Researcher: The target is an acylphosphatase from Paracoccaceae: MAAIIHERFVLSGDVGAPEFPAWIARHAARLGLQARMGPRSAGRLELTVGGPPDLVDAMELGCSLGPIGVWVETVDRESIGPEGARNVP

The starting binder is a nanobody, numbered sequentially along its chain: QVKLQESGGGLVQPGGSLRLSCASSVPISSFTAMGWYRQAPGKQRELVAGIKLFDITNYADSVKGRFTISRDDAKNTVFLQMNSLTTEDTAVYYCNAQEYRRGRFSSYWGQGTQVTVSS

Structure prediction before any mutation:
């Protein structure tokens, strides 16, 4: 029985590079996770991630490092309920 | 208890060079990233240069080609070599270190060192 958690990540820093959302999607795919992009700006990027807890932790570490041209200063995580996880098709 | 101590700031003429050092009380190999930020009067703190795992570096556009970040794990120290300085580089420079451990992201800051570029 595999547990699935849903979390919202808030990435702060120099995170507005246009290629970063696609990089995030590829990172999630490599881990077998679902990820959904939320609001973004030059200094802030939000996403939601669903999957097994250990893989969600791996997703966070990868996001904190990011690709060349991106600098993540902080990552904040919060658990989200089933309503938040279902709010997108 | 992580402590970061900056040194190497000072007064320098335009066109000159300075080397900043950030000494860590713990092995810097334990950090996922270290970097230099600066804050000029009336401005927000901004990243100047960063170094992540596998020695991947990031630089602000305004300092590319002039500044170089490097690390010496044996000395637990990160350096910022600053060349071709201009008055726009005048700021307090802060060392930052980031640690990711067991799902916990932690950030540590030094107290800052003043860099003043003026005739």
């Amino acid at each position: 029985m595999a547990a699935i958690i849903h979390e919202r990540f808030v990435l702060s820093g120099d995170v507005g590079a246009p290629e970063f959302p696609a990089w995030i999607a590829r990172h999630a795919a490599r881990l077998g996770l679902q990820a959904r992009m939320g609001p973004r700006s030059a200094g802030r990027l939000e996403l939601t991630v669903g999957g097994p807890p250990d893989l969600v932790d791996a997703m966070e570490l990868g996001c904190s490092l990011g690709p060349i041209g991106v600098w993540v200063e902080t990552v904040d995580r919060e658990s989200i309920g089933p309503e938040g996880a279902r709010n997108v098709p | 208890q992580v402590k970061l101590q900056e040194s190497g700031g000072g007064l320098v003429q335009p066109g000159g060079s300075l080397r900043l050092s950030c000494a860590s009380s713990v092995p810097i190999s334990s950090f996922t990233a270290m970097g230099w930020y600066r804050q000029a009067p009336g401005k927000q703190r901004e990243l100047v240069a960063g170094i992540k795992l596998f020695d991947i570096t990031n630089y602000a556009d305004s300092v590319k080609g002039r500044f170089t970040i490097s690390r010496d794990d044996a000395k637990n120290t990160v350096f910022l070599q600053m060349n071709s300085l201009t008055t726009e580089d005048t700021a307090v420079y802060y060392c930052n270190a980031q640690e990711y451990r067991r799902g916990r992201f932690s950030s540590y800051w030094g107290q800052g060192t003043q860099v003043t570029v003026s005739s």

Modeller: All the structures and outcomes here are computed predictions, untested by experiment.

Researcher: With glycine in place of the binder's Asn58, is the complex more or less stable?

Modeller: Far less stable, by prediction. Asn58, in CDR2, hydrogen-bonds to the target's Val70 backbone and lies against its Trp71. Glycine has no side chain to cover that ring, which may be the problem, but this candidate yields no reliable binding arrangement to inspect. The starting design remains the parent.

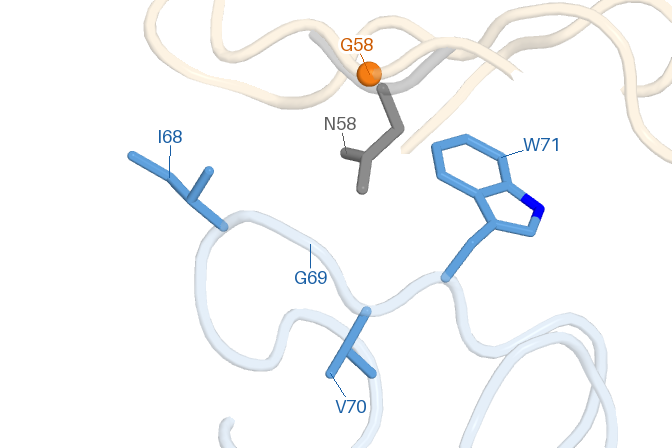
Glycine (orange) in place of binder Asn58 (gray), laid onto the parent's pose, with target Ile68, Gly69, Val70 and Trp71 in blue. Dashes in these pictures mark polar contacts in a single prediction; a bond that most other predictions lack is treated as absent in the text.

Researcher: How does leucine in place of the binder's Gln98 alter the interaction?

Modeller: Its predicted strength is about unaltered, so the parent stays. Gln98, in CDR3, hydrogen-bonds to the target's backbone at Val72 and Glu73, which leucine only grazes. Meanwhile binder Phe105 shifts from target Glu73 and Thr74 to Glu60 and Val75, perhaps offsetting the loss.

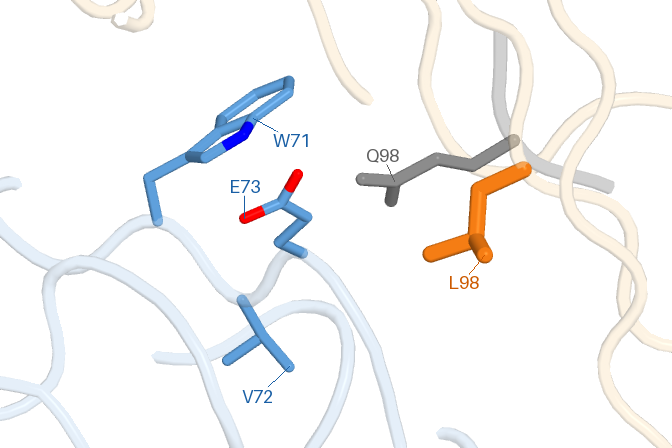
Leucine in place of binder Gln98, with target Trp71, Val72 and Glu73.

Researcher: Does phenylalanine in place of the binder's Met34 hold the target more firmly?

Modeller: No, about as firmly in the prediction. Either side chain at this CDR1 position hardly reaches the target's Trp71, so the new ring finds little to engage. Methionine stays.

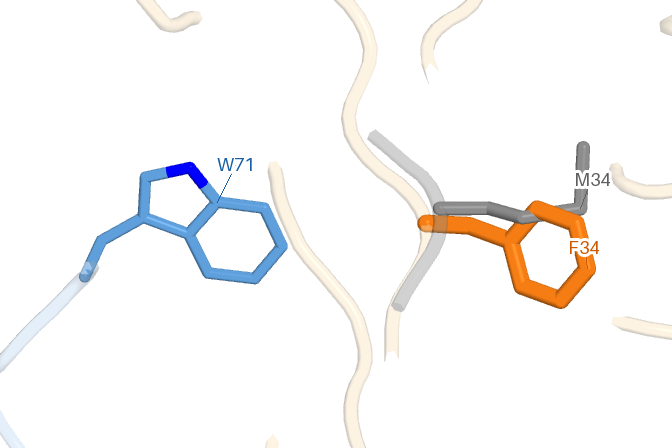
Phenylalanine in place of binder Met34, with target Trp71.

Researcher: Is valine in place of the binder's Phe105 an improvement on the parent?

Modeller: Yes, a predicted improvement, and this candidate becomes the parent. The CDR3 phenylalanine rests on target Ser64, Glu73 and Thr74, whereas valine sits against the helical residues Glu60, Leu61 and Ser64. Binder Tyr100 loses its contact with target Glu60, but binder Arg104 gains a salt bridge to target Asp57, while also nearing the target's like-charged Arg77. The smaller side chain may let the loop settle along the helix.

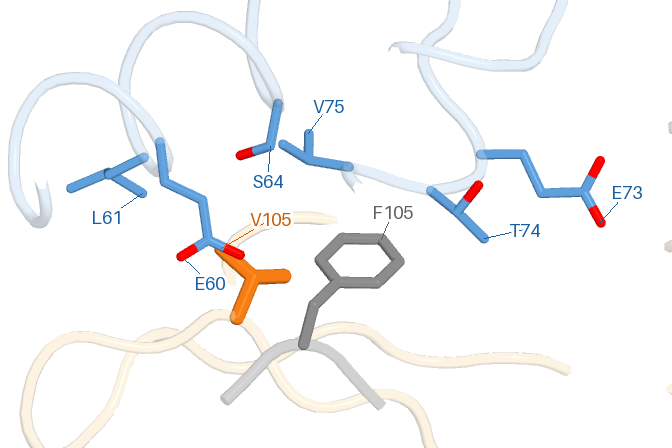
Valine in place of binder Phe105, with target Glu60, Leu61, Ser64, Glu73, Thr74 and Val75.

Researcher: Would proline in place of the binder's Gly50 mature affinity?

Modeller: No, it sharply erodes predicted affinity and is dropped. Gly50, in CDR2, just brushes the target's Trp71, and with proline no dependable complex emerges. Proline restricts the backbone and removes an amide hydrogen, so it may distort the strand leading into the loop.

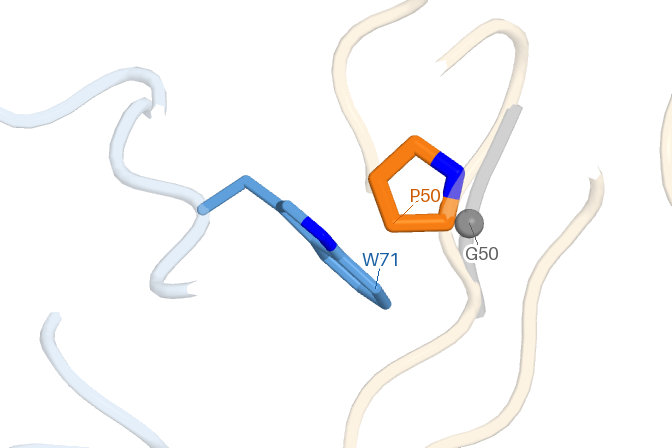
Proline in place of binder Gly50, laid onto the parent's pose, with target Trp71.

Researcher: Does phenylalanine in place of the binder's Ile51 make the complex more or less stable?

Modeller: Much less stable, as modelled, so isoleucine stays. This CDR2 residue scarcely meets the target's Trp71, and the candidate cannot be placed with confidence. So faint a contact does not explain the loss; the larger ring might disturb the nanobody's own packing.

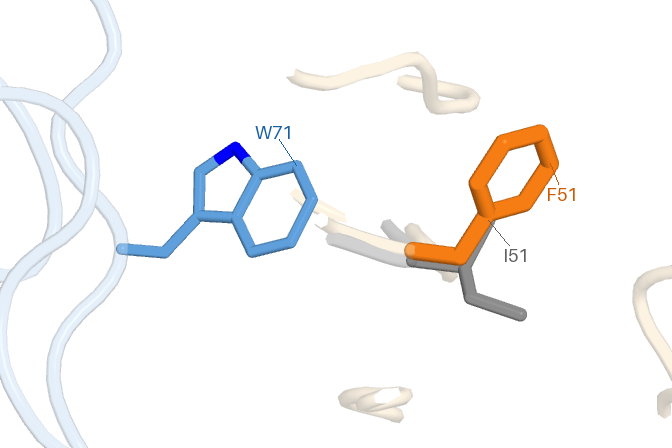
Phenylalanine in place of binder Ile51, with target Trp71.

Researcher: What does leucine in place of the binder's Arg104 do to the interaction?

Modeller: The predicted interaction is greatly diminished, and the parent stands. Leucine removes the positive charge near target Arg77, but also the means to form CDR3's salt bridge with target Asp57, and no convincing binding mode remains. Pairing with the acidic helix probably outweighs the nearby repulsion.

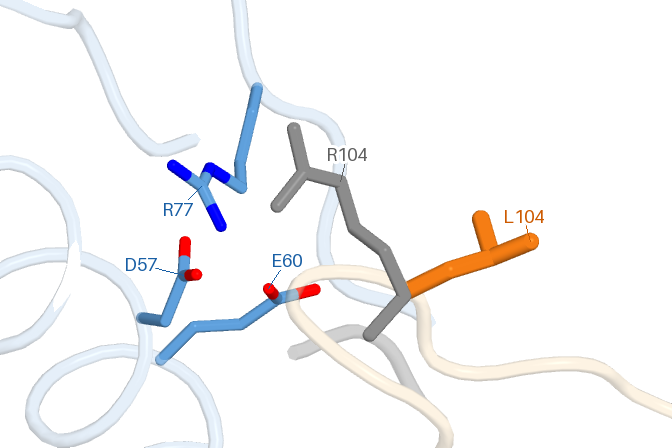
Leucine in place of binder Arg104, with target Asp57, Glu60 and Arg77.

Researcher: With aspartate in place of Asn58 and phenylalanine in place of Tyr100, does the binder hold the target more firmly?

Modeller: No, far less firmly by prediction, and the pair is set aside. In the parent, binder Asn58 lies against target Trp71, while binder Tyr100 hydrogen-bonds to the target's Asp57 backbone and leans on its Leu61. The candidate's placement is too uncertain to give new contacts, and this result alone cannot separate the mutations.

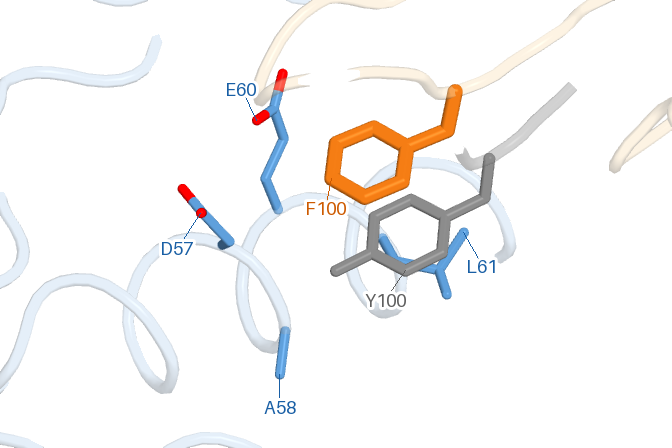
Phenylalanine in place of binder Tyr100, with target Asp57, Ala58, Glu60 and Leu61.

Researcher: Is phenylalanine in place of the binder's Tyr100 an improvement on its own?

Modeller: Yes, a computed improvement, and it is carried forward. The hydrogen bond goes with the hydroxyl, but the CDR3 ring rests against target Asp57 and Leu61, so a plain hydrophobic ring seems to suit this stretch of helix. That points to binder Asp58 as the liability in the previous pair, possibly because a charge is costly to bury beside target Trp71.

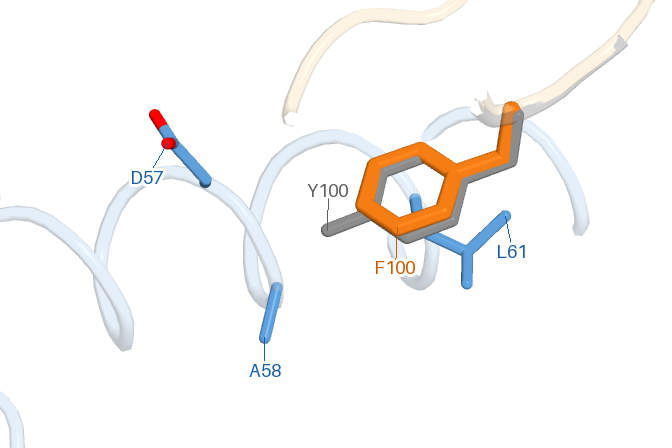
Phenylalanine in place of binder Tyr100, with target Asp57, Ala58 and Leu61.

Researcher: Is alanine in place of the binder's Gly103 an affinity-maturing mutation?

Modeller: No, modelled affinity erodes, so glycine stays. It only skims target Asp57, Glu60 and Arg77. Alanine presses on that Asp57, while binder Phe100 loses contact with it. The added methyl may crowd the site or hinder a CDR3 turn that glycine adopts easily.

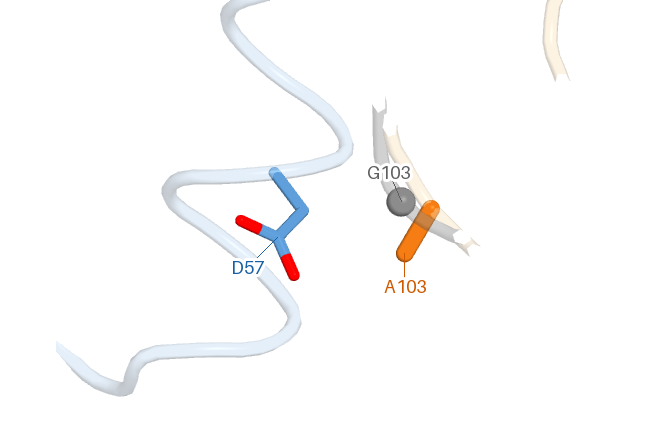
Alanine in place of binder Gly103, with target Asp57.

Researcher: With isoleucine in place of the binder's Thr32, is the complex more or less stable?

Modeller: More stable in the prediction, making this the new parent. Threonine, in CDR1, hardly reaches target Leu61 and Leu65, whereas isoleucine nestles against both. A larger, nonpolar side chain plausibly covers this hydrophobic face of the helix better. The gain comes even though binder Phe100 loses its contact with target Asp57.

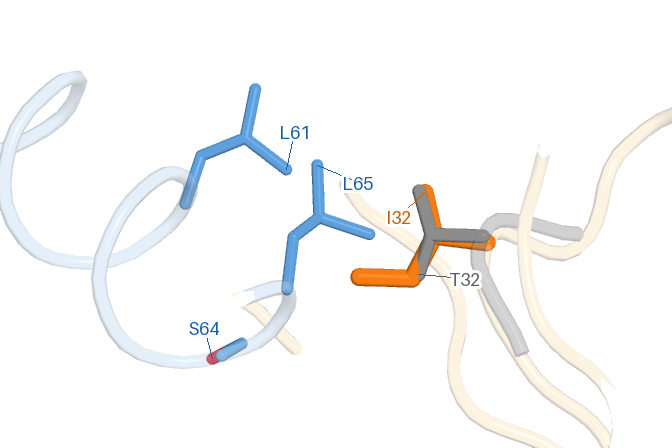
Isoleucine in place of binder Thr32, with target Leu61, Ser64 and Leu65.

Researcher: On this parent, how does leucine in place of Gln98 alter the interaction?

Modeller: The computed interaction is diminished, and glutamine is kept. Again the hydrogen bonds to the target's Val72 and Glu73 backbone give way to a glancing contact, since leucine cannot pair with a strand's polar groups. Earlier, binder Phe105 shifted and may have compensated; with valine there, no such shift appears.

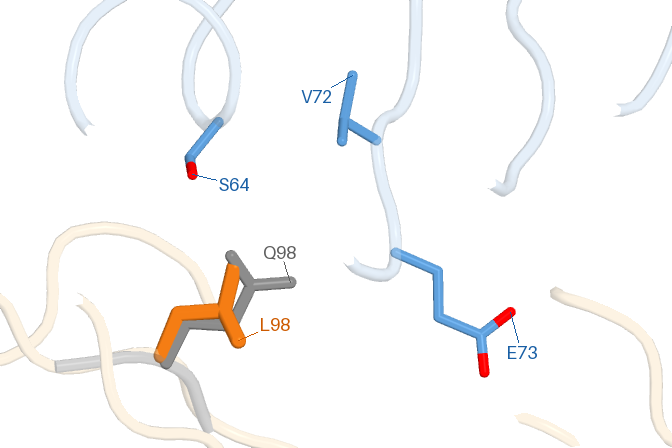
Leucine in place of binder Gln98, with target Ser64, Val72 and Glu73.

Researcher: Does glutamine in place of the binder's Glu99 leave the target bound more firmly?

Modeller: No, it is expected to bind about as firmly, and the parent is unchanged. Neither residue at this CDR3 position keeps a contact with the target, so removing the charge seems to matter little.

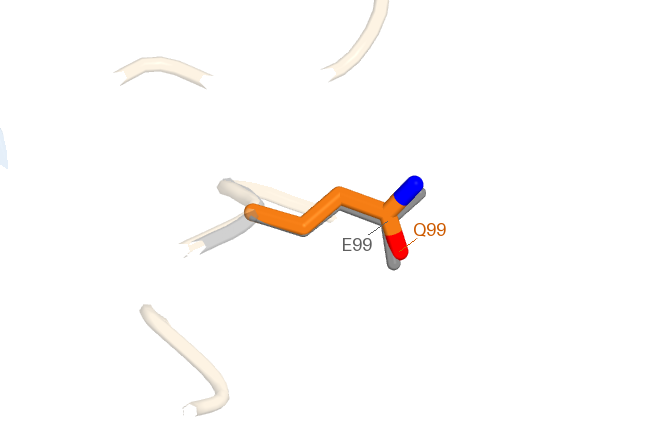
Glutamine in place of binder Glu99, with no target residue close enough to draw.

Researcher: Does isoleucine in place of the binder's Leu53 improve on the parent?

Modeller: No, the predictions are roughly equal, and leucine stays. Both isomers lie against target Leu65 from CDR2, although with isoleucine, binder Lys52 loses its hydrogen bond to the target's Pro67 backbone. Either hydrophobic shape appears to serve.

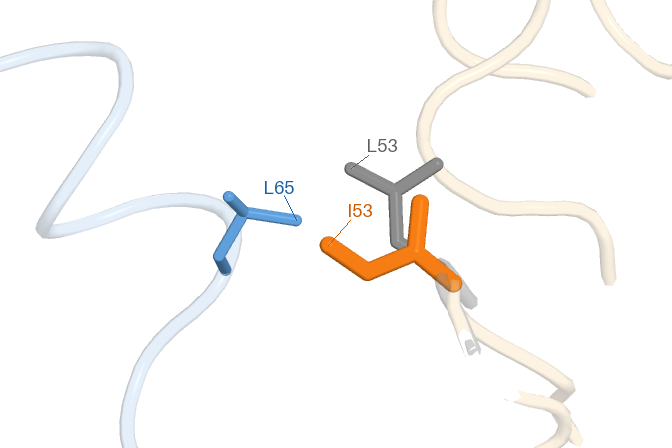
Isoleucine in place of binder Leu53, with target Leu65.

Researcher: Would glycine in place of Asp55, together with histidine in place of Ser106, mature the binder's affinity?

Modeller: Yes, the pair matures predicted affinity, and both mutations join the parent. Neither position 55 in CDR2 nor 106 in CDR3 has a lasting target contact before or after, so the contacts do not explain the gain. Loop shape or overall charge could contribute, but neither mutation can be credited alone.

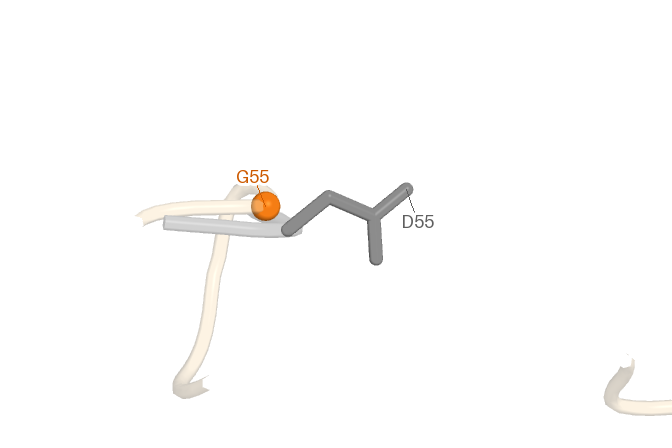
Glycine in place of binder Asp55, with no target residue near enough to show.

Researcher: If the binder takes leucine in place of Ile32 and tryptophan in place of Met34, is the complex more or less stable?

Modeller: Less stable, as computed, so neither is kept. In CDR1, Leu32 still meets target Leu61 and Leu65, and Trp34, like methionine, only grazes target Trp71. However, binder Leu53 comes away from target Leu65. Altered branching or added bulk might nudge CDR2, but the two effects cannot be told apart.

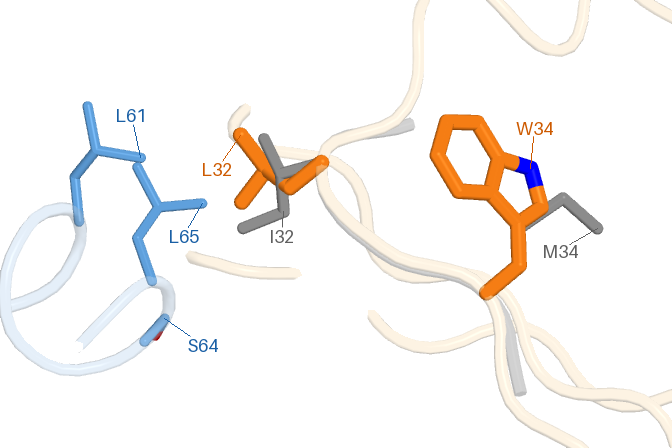
Leucine in place of binder Ile32 and tryptophan in place of binder Met34, with target Leu61, Ser64 and Leu65.

Researcher: What does alanine in place of Gly103 do to the present parent's interaction?

Modeller: The predicted interaction is again diminished, so glycine remains. Faint contacts with target Asp57, Glu60 and Arg77 become direct packing on Asp57. No contact is lost elsewhere this time, which suggests the cost lies in local crowding or loop geometry.

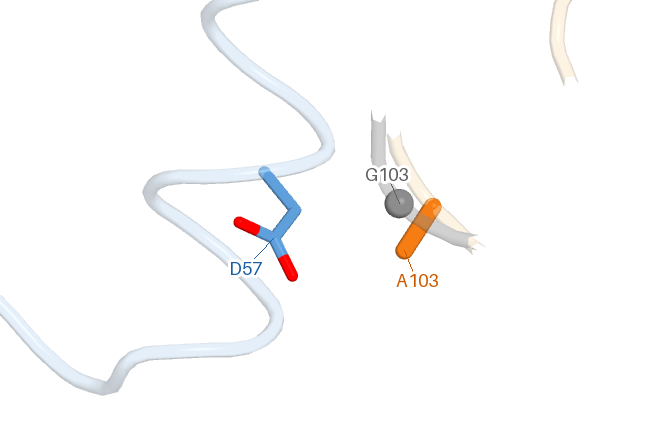
Alanine in place of binder Gly103, beside target Asp57.

Researcher: Does phenylalanine in place of the binder's Asn58 hold the target more firmly?

Modeller: No, about as firmly by prediction, so asparagine stays. The hydrogen bond to the target's Val70 backbone disappears, but the ring spreads over target Asp14, Gly69, Val70 and Trp71. Taken with glycine and aspartate, this suggests the position needs an uncharged side chain against that tryptophan, with broader packing able to replace the hydrogen bond.

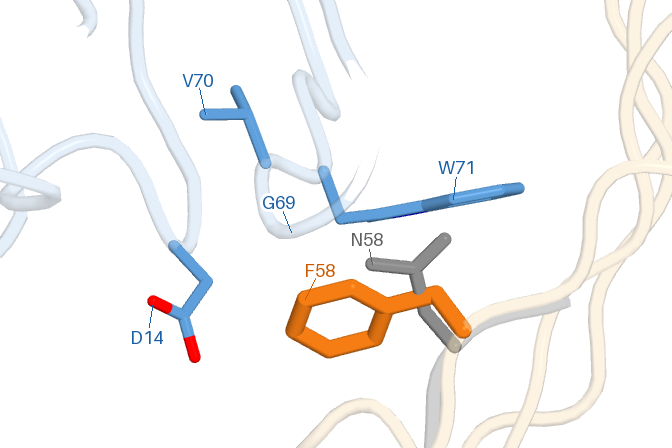
Phenylalanine in place of binder Asn58, with target Asp14, Gly69, Val70 and Trp71.

Researcher: Which design is best overall?

Modeller: The one with isoleucine in place of Thr32, glycine in place of Asp55, phenylalanine in place of Tyr100, valine in place of Phe105 and histidine in place of Ser106. It is predicted to be far better than the start, with a confidently modelled interface. Its sequence is: QVKLQESGGGLVQPGGSLRLSCASSVPISSFIAMGWYRQAPGKQRELVAGIKLFGITNYADSVKGRFTISRDDAKNTVFLQMNSLTTEDTAVYYCNAQEFRRGRVHSYWGQGTQVTVSS

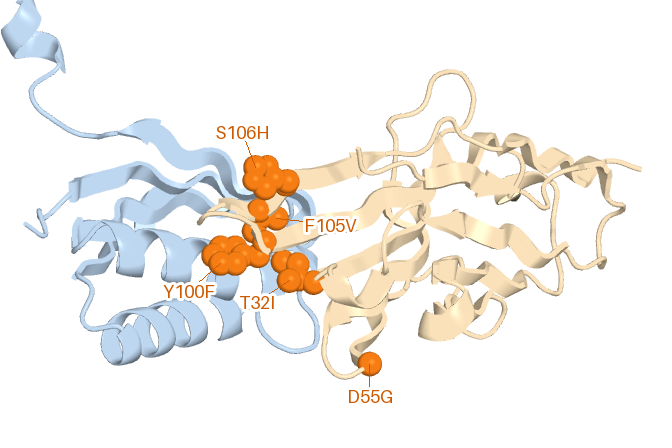
The whole final complex, with the target pale blue, the binder pale orange and the side chains that differ from the start as orange spheres.

Researcher: What does this target want from a binder?

Modeller: Along the target's helix, the predictions favor hydrophobic cover for Leu61 and Leu65, supplied by binder Ile32, Phe100 and leucine or isoleucine at 53. They also favor a positive charge at binder 104, whose arginine pairs with target Asp57 and Glu60 in the final design. At binder 105, compact valine is preferred to phenylalanine, and it meets target Glu60 through packing and a backbone hydrogen bond.

On the adjoining loop and strand, target Trp71 is surrounded by binder Ala33, Tyr37, Leu47, Lys52 and Asn58, while binder Ile56 rests on target Ile68. Polar side chains suit the target's backbone here, with binder Lys52 and Gln98 supplying hydrogen bonds, though of those two only Gln98 is probed by mutation. Binder 58 accepts asparagine or phenylalanine.

Within the binder, the predictions favor keeping Gly55 and His106 together, for reasons the contacts leave open. They argue against glycine or probably aspartate at 58, proline at 50, phenylalanine at 51, alanine at 103, leucine at 104, Leu32 combined with Trp34, and, in the improved binder, leucine at 98.